Substitutions in a minibinder against SdhE

The target is the FAD assembly factor SdhE from a Gammaproteobacteria bacterium: MDDKEVLWKCRRGTKELDILMLTFYQKFYKTASKSQKNGFIKLLSLEDPIIYDLLLNKISLKDIAVNEIADMIRNMSLKSS

The starting binder has 81 residues: MKKIAKNFLKEAEKAKDSEIFDIFEKYREKYFKEYKKNPKRYRGSGKMLKYFLKRGKNAPKEGLLLLFVVYFKVLEEELNQ

In silico complex, binder last:
């Protein structure tokens, strides 16, 4: 999956998810490891309700790479400055 | 433009999990009053508020903080228009 297709998949059903996905893509995705890129692609394949529950830390998935990406997204949004 | 999300996060980080929703509503009401804007005009914000209240029930504090911070980031963009 090329970077343009990944960027397209950052478009979700809510502005809140759009911002979270796009911010990760712009700040981290291009320099991320292959494992991290694959983890983000897998996260983008989830339905929005599942993504929300994962980001809310109400659930975790068996895929460690996806859980790592969710943790990175939470940390990028909650750190000051 | 005011940094609604940063001010919310500074107060909420020190609060109990049970207090997060009250702090969220306090900051939401404060900024609509300050900008003299009708909250019902912001359809996405109102719809997402109902969704967040339902989705965030029993969520860990870290997840609630993320959800509400991104809500305020969207709100800040809407208030600037």
């Amino acid at each position: 999956m090329d970077d343009k297709e990944v960027l397209w998949k950052c478009r979700r059903g809510t502005k809140e998810l759009d911002i979270l996905m796009l911010t990760f893509y712009q700040k981290f995705y291009k320099t991320a490891s292959k494992s991290q890129k694959n983890g983000f692609i897998k996260l983008l394949s989830l339905e929005d309700p599942i993504i929300y529950d994962l980001l809310l830390n109400k659930i975790s998935l068996k895929d460690i790479a996806v859980n790592e990406i969710a943790d990175m997204i939470r940390n990028m949004s909650l750190k000051s400055s | 433009m005011k940094k609604i999300a940063k001010n919310f996060l500074k107060e909420a980080e020190k609060a109990k999990d049970s207090e997060i929703f009250d702090i969220f509503e306090k900051y939401r009401e404060k900024y609509f009053k300050e900008y003299k804007k009708n909250p019902k005009r912001y359809r996405g914000s109102g719809k997402m508020l109902k969704y967040f209240l339902k989705r965030g029930k029993n969520a860990p504090k870290e997840g609630l903080l993320l959800l509400f911070v991104v809500y305020f980031k969207v709100l800040e963009e809407e208030l600037n228009q």

The target site offers hydrophobic side chains (Ile19, Leu20, Tyr52, Leu55, Leu56, Leu78) among charged ones (Lys15, Glu16, Lys58, Arg74). The binder meets it mainly through helices 3 and 4 and their connecting loop. All structures and outcomes here come from computation, with nothing measured in an assay. Every substitution is in the binder, and each mutant is made from and compared with the incumbent, the best design so far.

Q: Arg55 forms a salt bridge with target Asp53, Val69 grazes target Ser77 and Leu78, and Val70 meets target Glu16 and Leu20. What does R55Y+V69T+V70A do?

A: It ranks worse. Tyr55 rests on target Lys58 without the salt bridge, Thr69 contacts target Leu78, and Ala70 keeps valine's partners. No single substitution can be blamed.

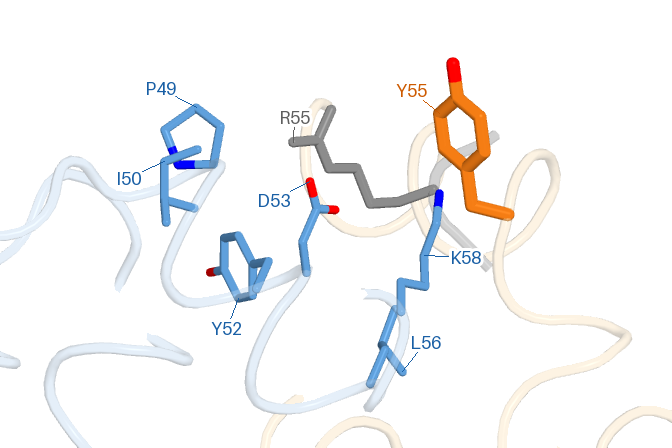
R55Y near target Asp53 and Lys58, with the old side chain gray, the new one orange and target residues blue. Throughout, dashed lines are the polar contacts of just the one model drawn; some don't hold up in repeat predictions, and the text doesn't count them.

Q: Phe52, in helix 3, lies against target Glu16. How does F52L+R55Y+V70A fare?

A: Predicted affinity increases, and this becomes the incumbent. Leu52 and Leu64 reach target Leu56, Tyr55 keeps a backbone hydrogen bond to target Lys58, and Tyr51 hydrogen-bonds to target Asp53. The previous mutant shares R55Y+V70A, so the difference points to gaining Leu52, keeping Val69, or both.

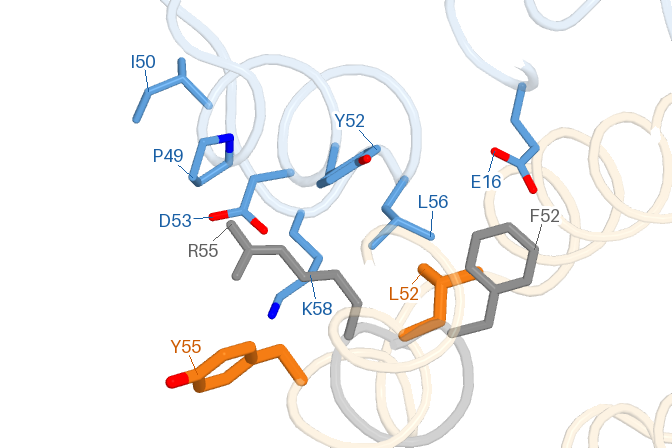
R55Y and F52L near target Glu16, Tyr52 and Leu56.

Q: Leu64 contacts target Leu56, while Glu13 and Lys73 skim target Leu78 and Ile19, respectively. What follows from E13K+L64N+K73Q?

A: It ranks far worse, with no reliable placement on the target. Polar asparagine may be a poor replacement in a leucine-to-leucine contact.

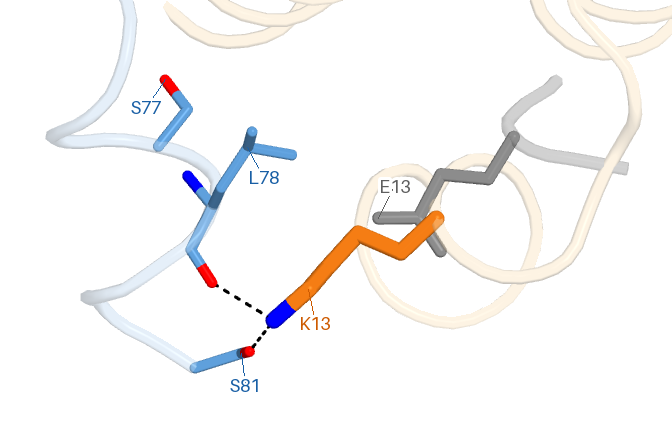
E13K near target Ser77 and Leu78.

Q: In helix 4, Leu64, Leu65 and Leu67 together cover target Leu55, Leu56 and Leu78. What about L64E+L65Y+L67Q?

A: Predicted affinity decreases sharply, and the binding mode is uncertain. Placing a charge and an amide against target leucines is probably costly, since both prefer water.

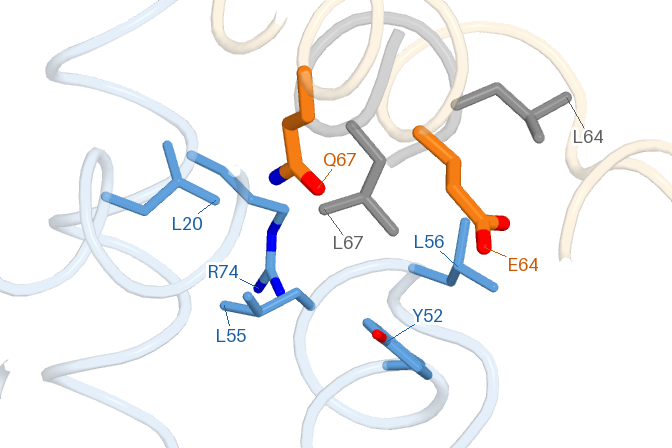
L67Q and L64E, overlaid on the incumbent's pose, near target Leu55 and Leu56.

Q: Tyr55 bonds to target Lys58, Leu67 touches target Leu55 and Leu56, and Ala70 faces target Glu16 and Leu20. How does Y55F+L67E+A70F rank?

A: Far worse, without a trustworthy complex. Glutamate may bury a charge, and phenylalanine may overfill a space that accommodates alanine or valine.

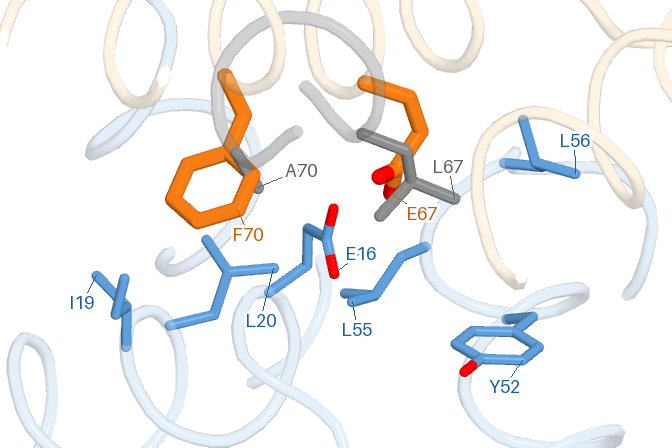
A70F and L67E near target Glu16, Leu20 and Leu56.

Q: Glu25 has no lasting target contact, Met48 touches target Glu16 and Tyr52, and Glu77 grazes target Ile19. What does E25K+M48R+E77Q do?

A: It is predicted to improve binding and becomes the incumbent. Gln77 settles against target Ile19, and the binder shifts so that Tyr55 replaces Tyr51 on target Pro49 and Tyr52. Neither Lys25 nor Arg48 holds a steady contact. The added positive charge might suit acidic target residues such as Glu16 and Asp48.

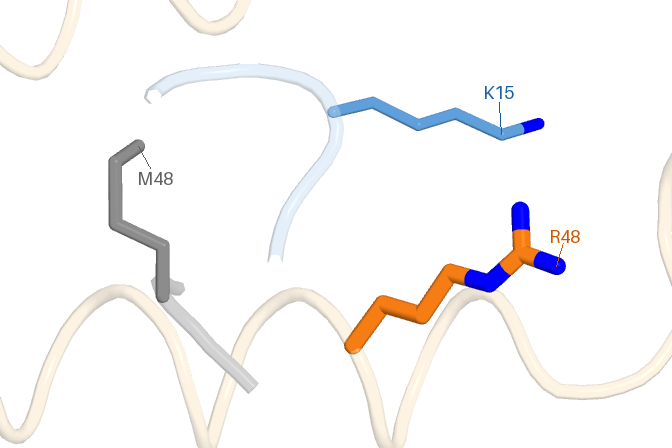
M48R near target Lys15, with the earlier binder overlaid on the mutant's pose.

Q: Glu29 and Leu53 lack steady target partners, and Tyr71 only brushes target Glu16. Where does E29K+L53I+Y71A rank?

A: It ranks far worse and cannot be placed reliably. The contacts do not explain this; the binder's own packing may suffer.

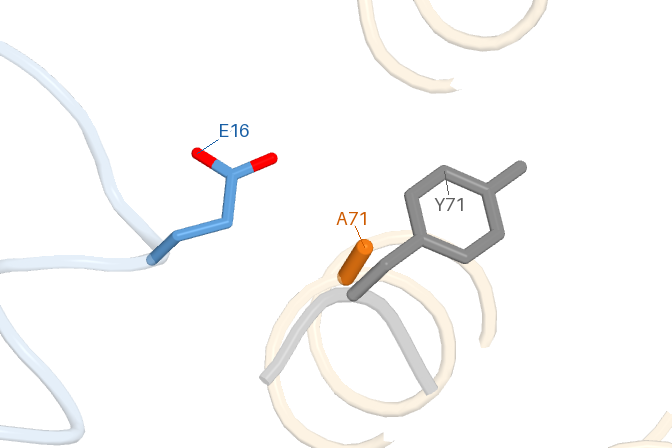
Y71A near target Glu16.

Q: Lys6 skims target Ser80, Lys73 touches target Ile19, and Val74 nestles among target Lys15, Glu16 and Ile19. What happens with K6E+K73I+V74A?

A: Predicted affinity decreases greatly, leaving no dependable pose. Alanine may be too small to fill valine's place.

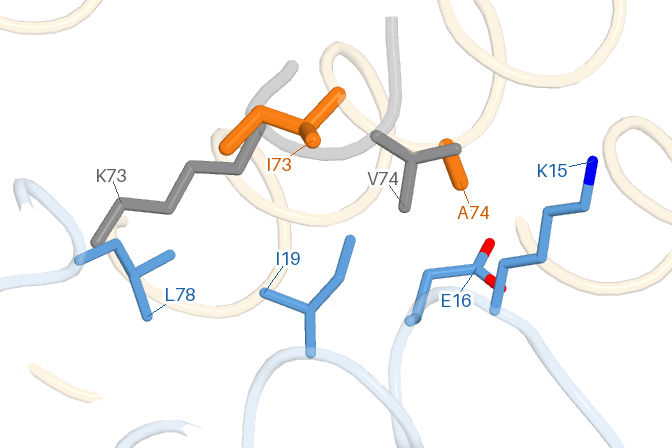
V74A and K73I near target Lys15, Glu16 and Ile19.

Q: Leu9 contacts target Leu78, Tyr55 lies on target Pro49 and Tyr52, and Gln77 meets target Ile19. How does L9K+Y55R+Q77E fare?

A: It is predicted to impair binding. Arg55 keeps tyrosine's partners and regains the salt bridge to target Asp53, but Lys9 leaves target Leu78, and Glu77 and Lys73 draw back from target Ile19. The lost packing plausibly outweighs the bridge.

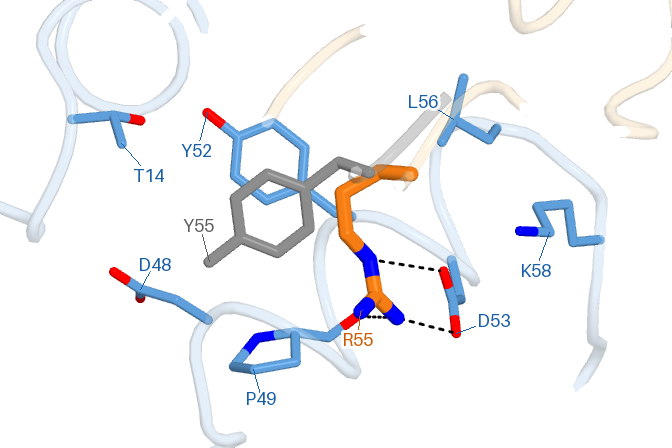
Y55R near target Pro49, Tyr52 and Asp53.

Q: Glu62 hydrogen-bonds to target Asn57, Tyr71 grazes target Glu16, and Gln77 touches target Ile19. What about E62F+Y71K+Q77V?

A: The mutant ranks far worse, and its position is unresolved. Phenylalanine's side chain cannot make that hydrogen bond, which may contribute.

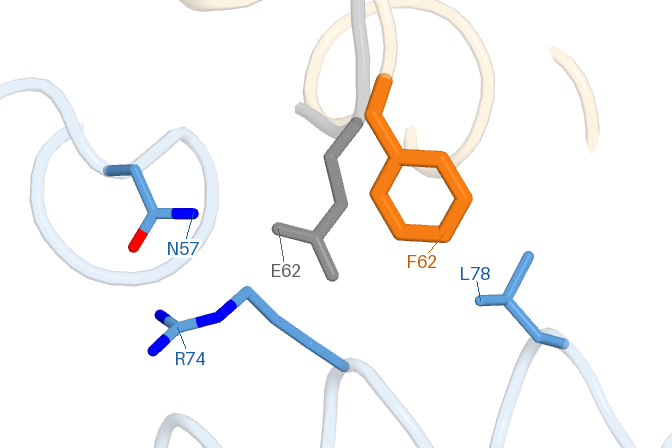
E62F near target Asn57, Arg74 and Leu78.

Q: Glu62 bonds to target Asn57, Leu65 brushes target Leu78, and Leu66 spans target Leu20, Leu55 and Arg74. What does E62Q+L65K+L66V do?

A: It is predicted to impair binding severely. Gln62 bonds to target Asn75 instead, Lys65 has no steady partner, and Val66 retains only target Arg74. Valine seems too short to reach the two target leucines.

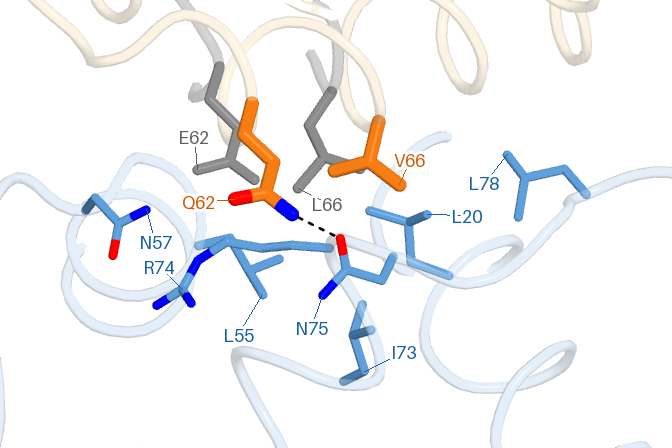
L66V and E62Q near target Leu20, Leu55, Asn57 and Arg74.

Q: Leu52 touches target Glu16, while loop residues Ala59 and Pro60 line target Leu56 through Lys58. How does L52V+A59I+P60H rank?

A: Far worse, with no credible docking. Larger side chains may crowd the loop, and losing proline may loosen it.

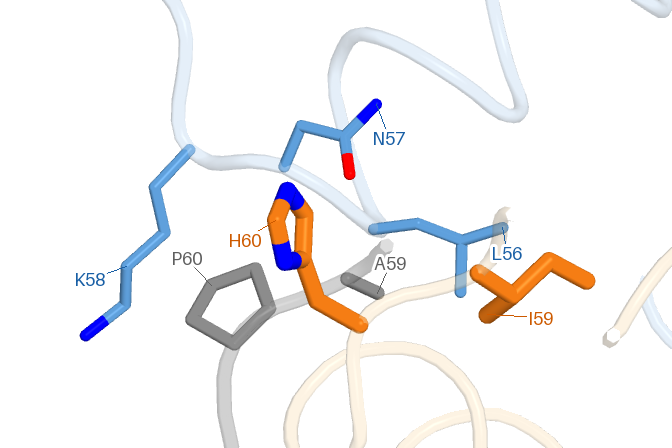
P60H and A59I near target Leu56, Asn57 and Lys58.

Q: Leu67 now meets target Tyr52 and Leu56, Tyr71 skims target Glu16, and Val74 contacts target Lys15, Glu16 and Ile19. What follows from L67I+Y71A+V74A?

A: Predicted affinity decreases steeply, and no clear pose emerges. Two alanines remove bulk from helix 4, and isoleucine's different branching may fit poorly.

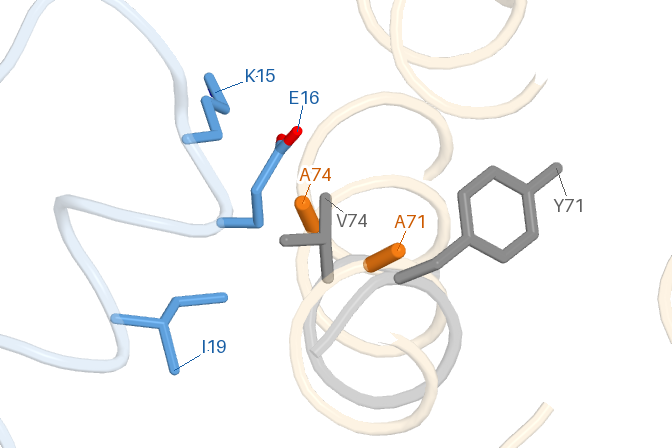
V74A and Y71A near target Lys15, Glu16 and Ile19.

Q: Tyr51 touches target Thr14, Glu62 engages target Asn57 and Leu78, and Gln77 meets target Ile19. What happens with Y51N+E62D+Q77M?

A: Predicted affinity is about unchanged, so the incumbent stays. Asp62 keeps the bond to target Asn57 and Met77 still contacts target Ile19, while Asn51 has no steady partner. The tyrosine ring appears dispensable in this setting.

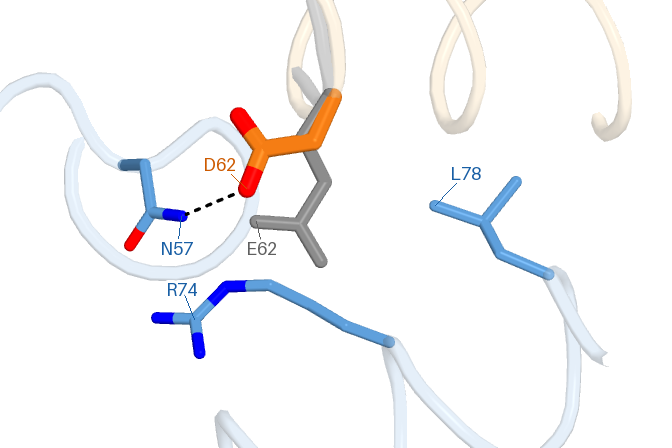
E62D near target Asn57 and Leu78.

Q: Leu67 rests on target Tyr52 and Leu56, and Val74 and Gln77 share target Ile19. How does L67F+V74W+Q77S fare?

A: It ranks far worse, without a reliable arrangement. The aromatic rings are probably too bulky for these close contacts.

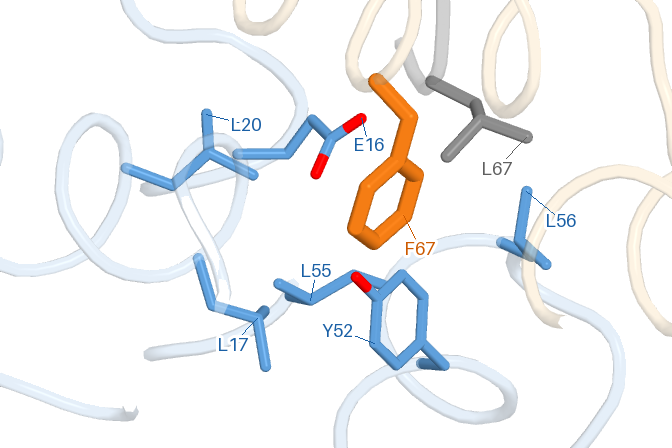
L67F near target Tyr52, Leu55 and Leu56.

Q: Lys25 lacks a steady partner, Ala59 touches target Leu56 and Lys58, and Leu66 meets target Leu20, Leu55 and Arg74. What does K25L+A59V+L66F do?

A: It is predicted to impair binding greatly, and the pose is uncertain. Extra bulk at binder position 59 or 66 may hold the surfaces apart.

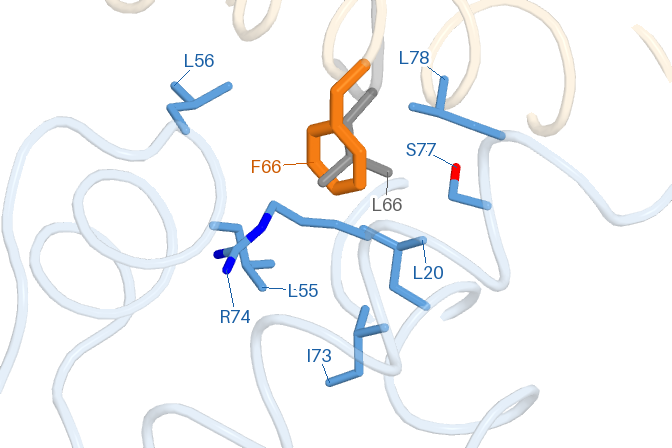
L66F near target Leu20, Leu55 and Arg74.

The best design carries F52L+R55Y+V70A and E25K+M48R+E77Q, ranks far better than the start, and has a confidently predicted interface: MKKIAKNFLKEAEKAKDSEIFDIFKKYREKYFKEYKKNPKRYRGSGKRLKYLLKYGKNAPKEGLLLLFVAYFKVLEQELNQ

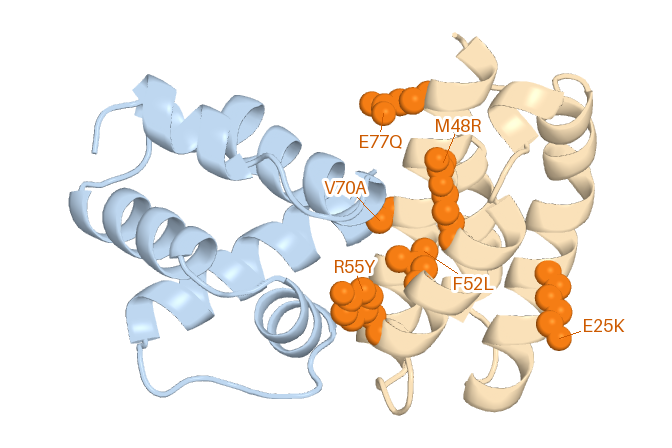
The final complex, with the target pale blue, the binder pale orange and side chains that differ from the start as orange spheres.

Against SdhE, the predictions favor closely sized aliphatic side chains on binder helix 4: Leu66 on target Leu20 and Leu55, Leu67 on target Tyr52 and Leu56, small Ala70 on target Glu16 and Leu20, and Val74 on target Lys15 and Ile19. Around these, they favor Leu9 on target Leu78, Leu52 on target Glu16, Tyr55 over target Pro49 and Tyr52, and a compact Ala59 and Pro60 loop. At the edges, binder position 62 accepts glutamate or aspartate to bond with target Asn57, position 77 accepts uncharged glutamine or methionine beside target Ile19, and Glu78 pairs with target Lys15.

The predictions disfavor polar residues at binder positions 64 and 67, reshaping 66, 67 or 74, enlarging 59, placing a ring at 70, and replacing Tyr71 despite its marginal contact. Because the substitutions come in groups, each single-position preference remains an inference.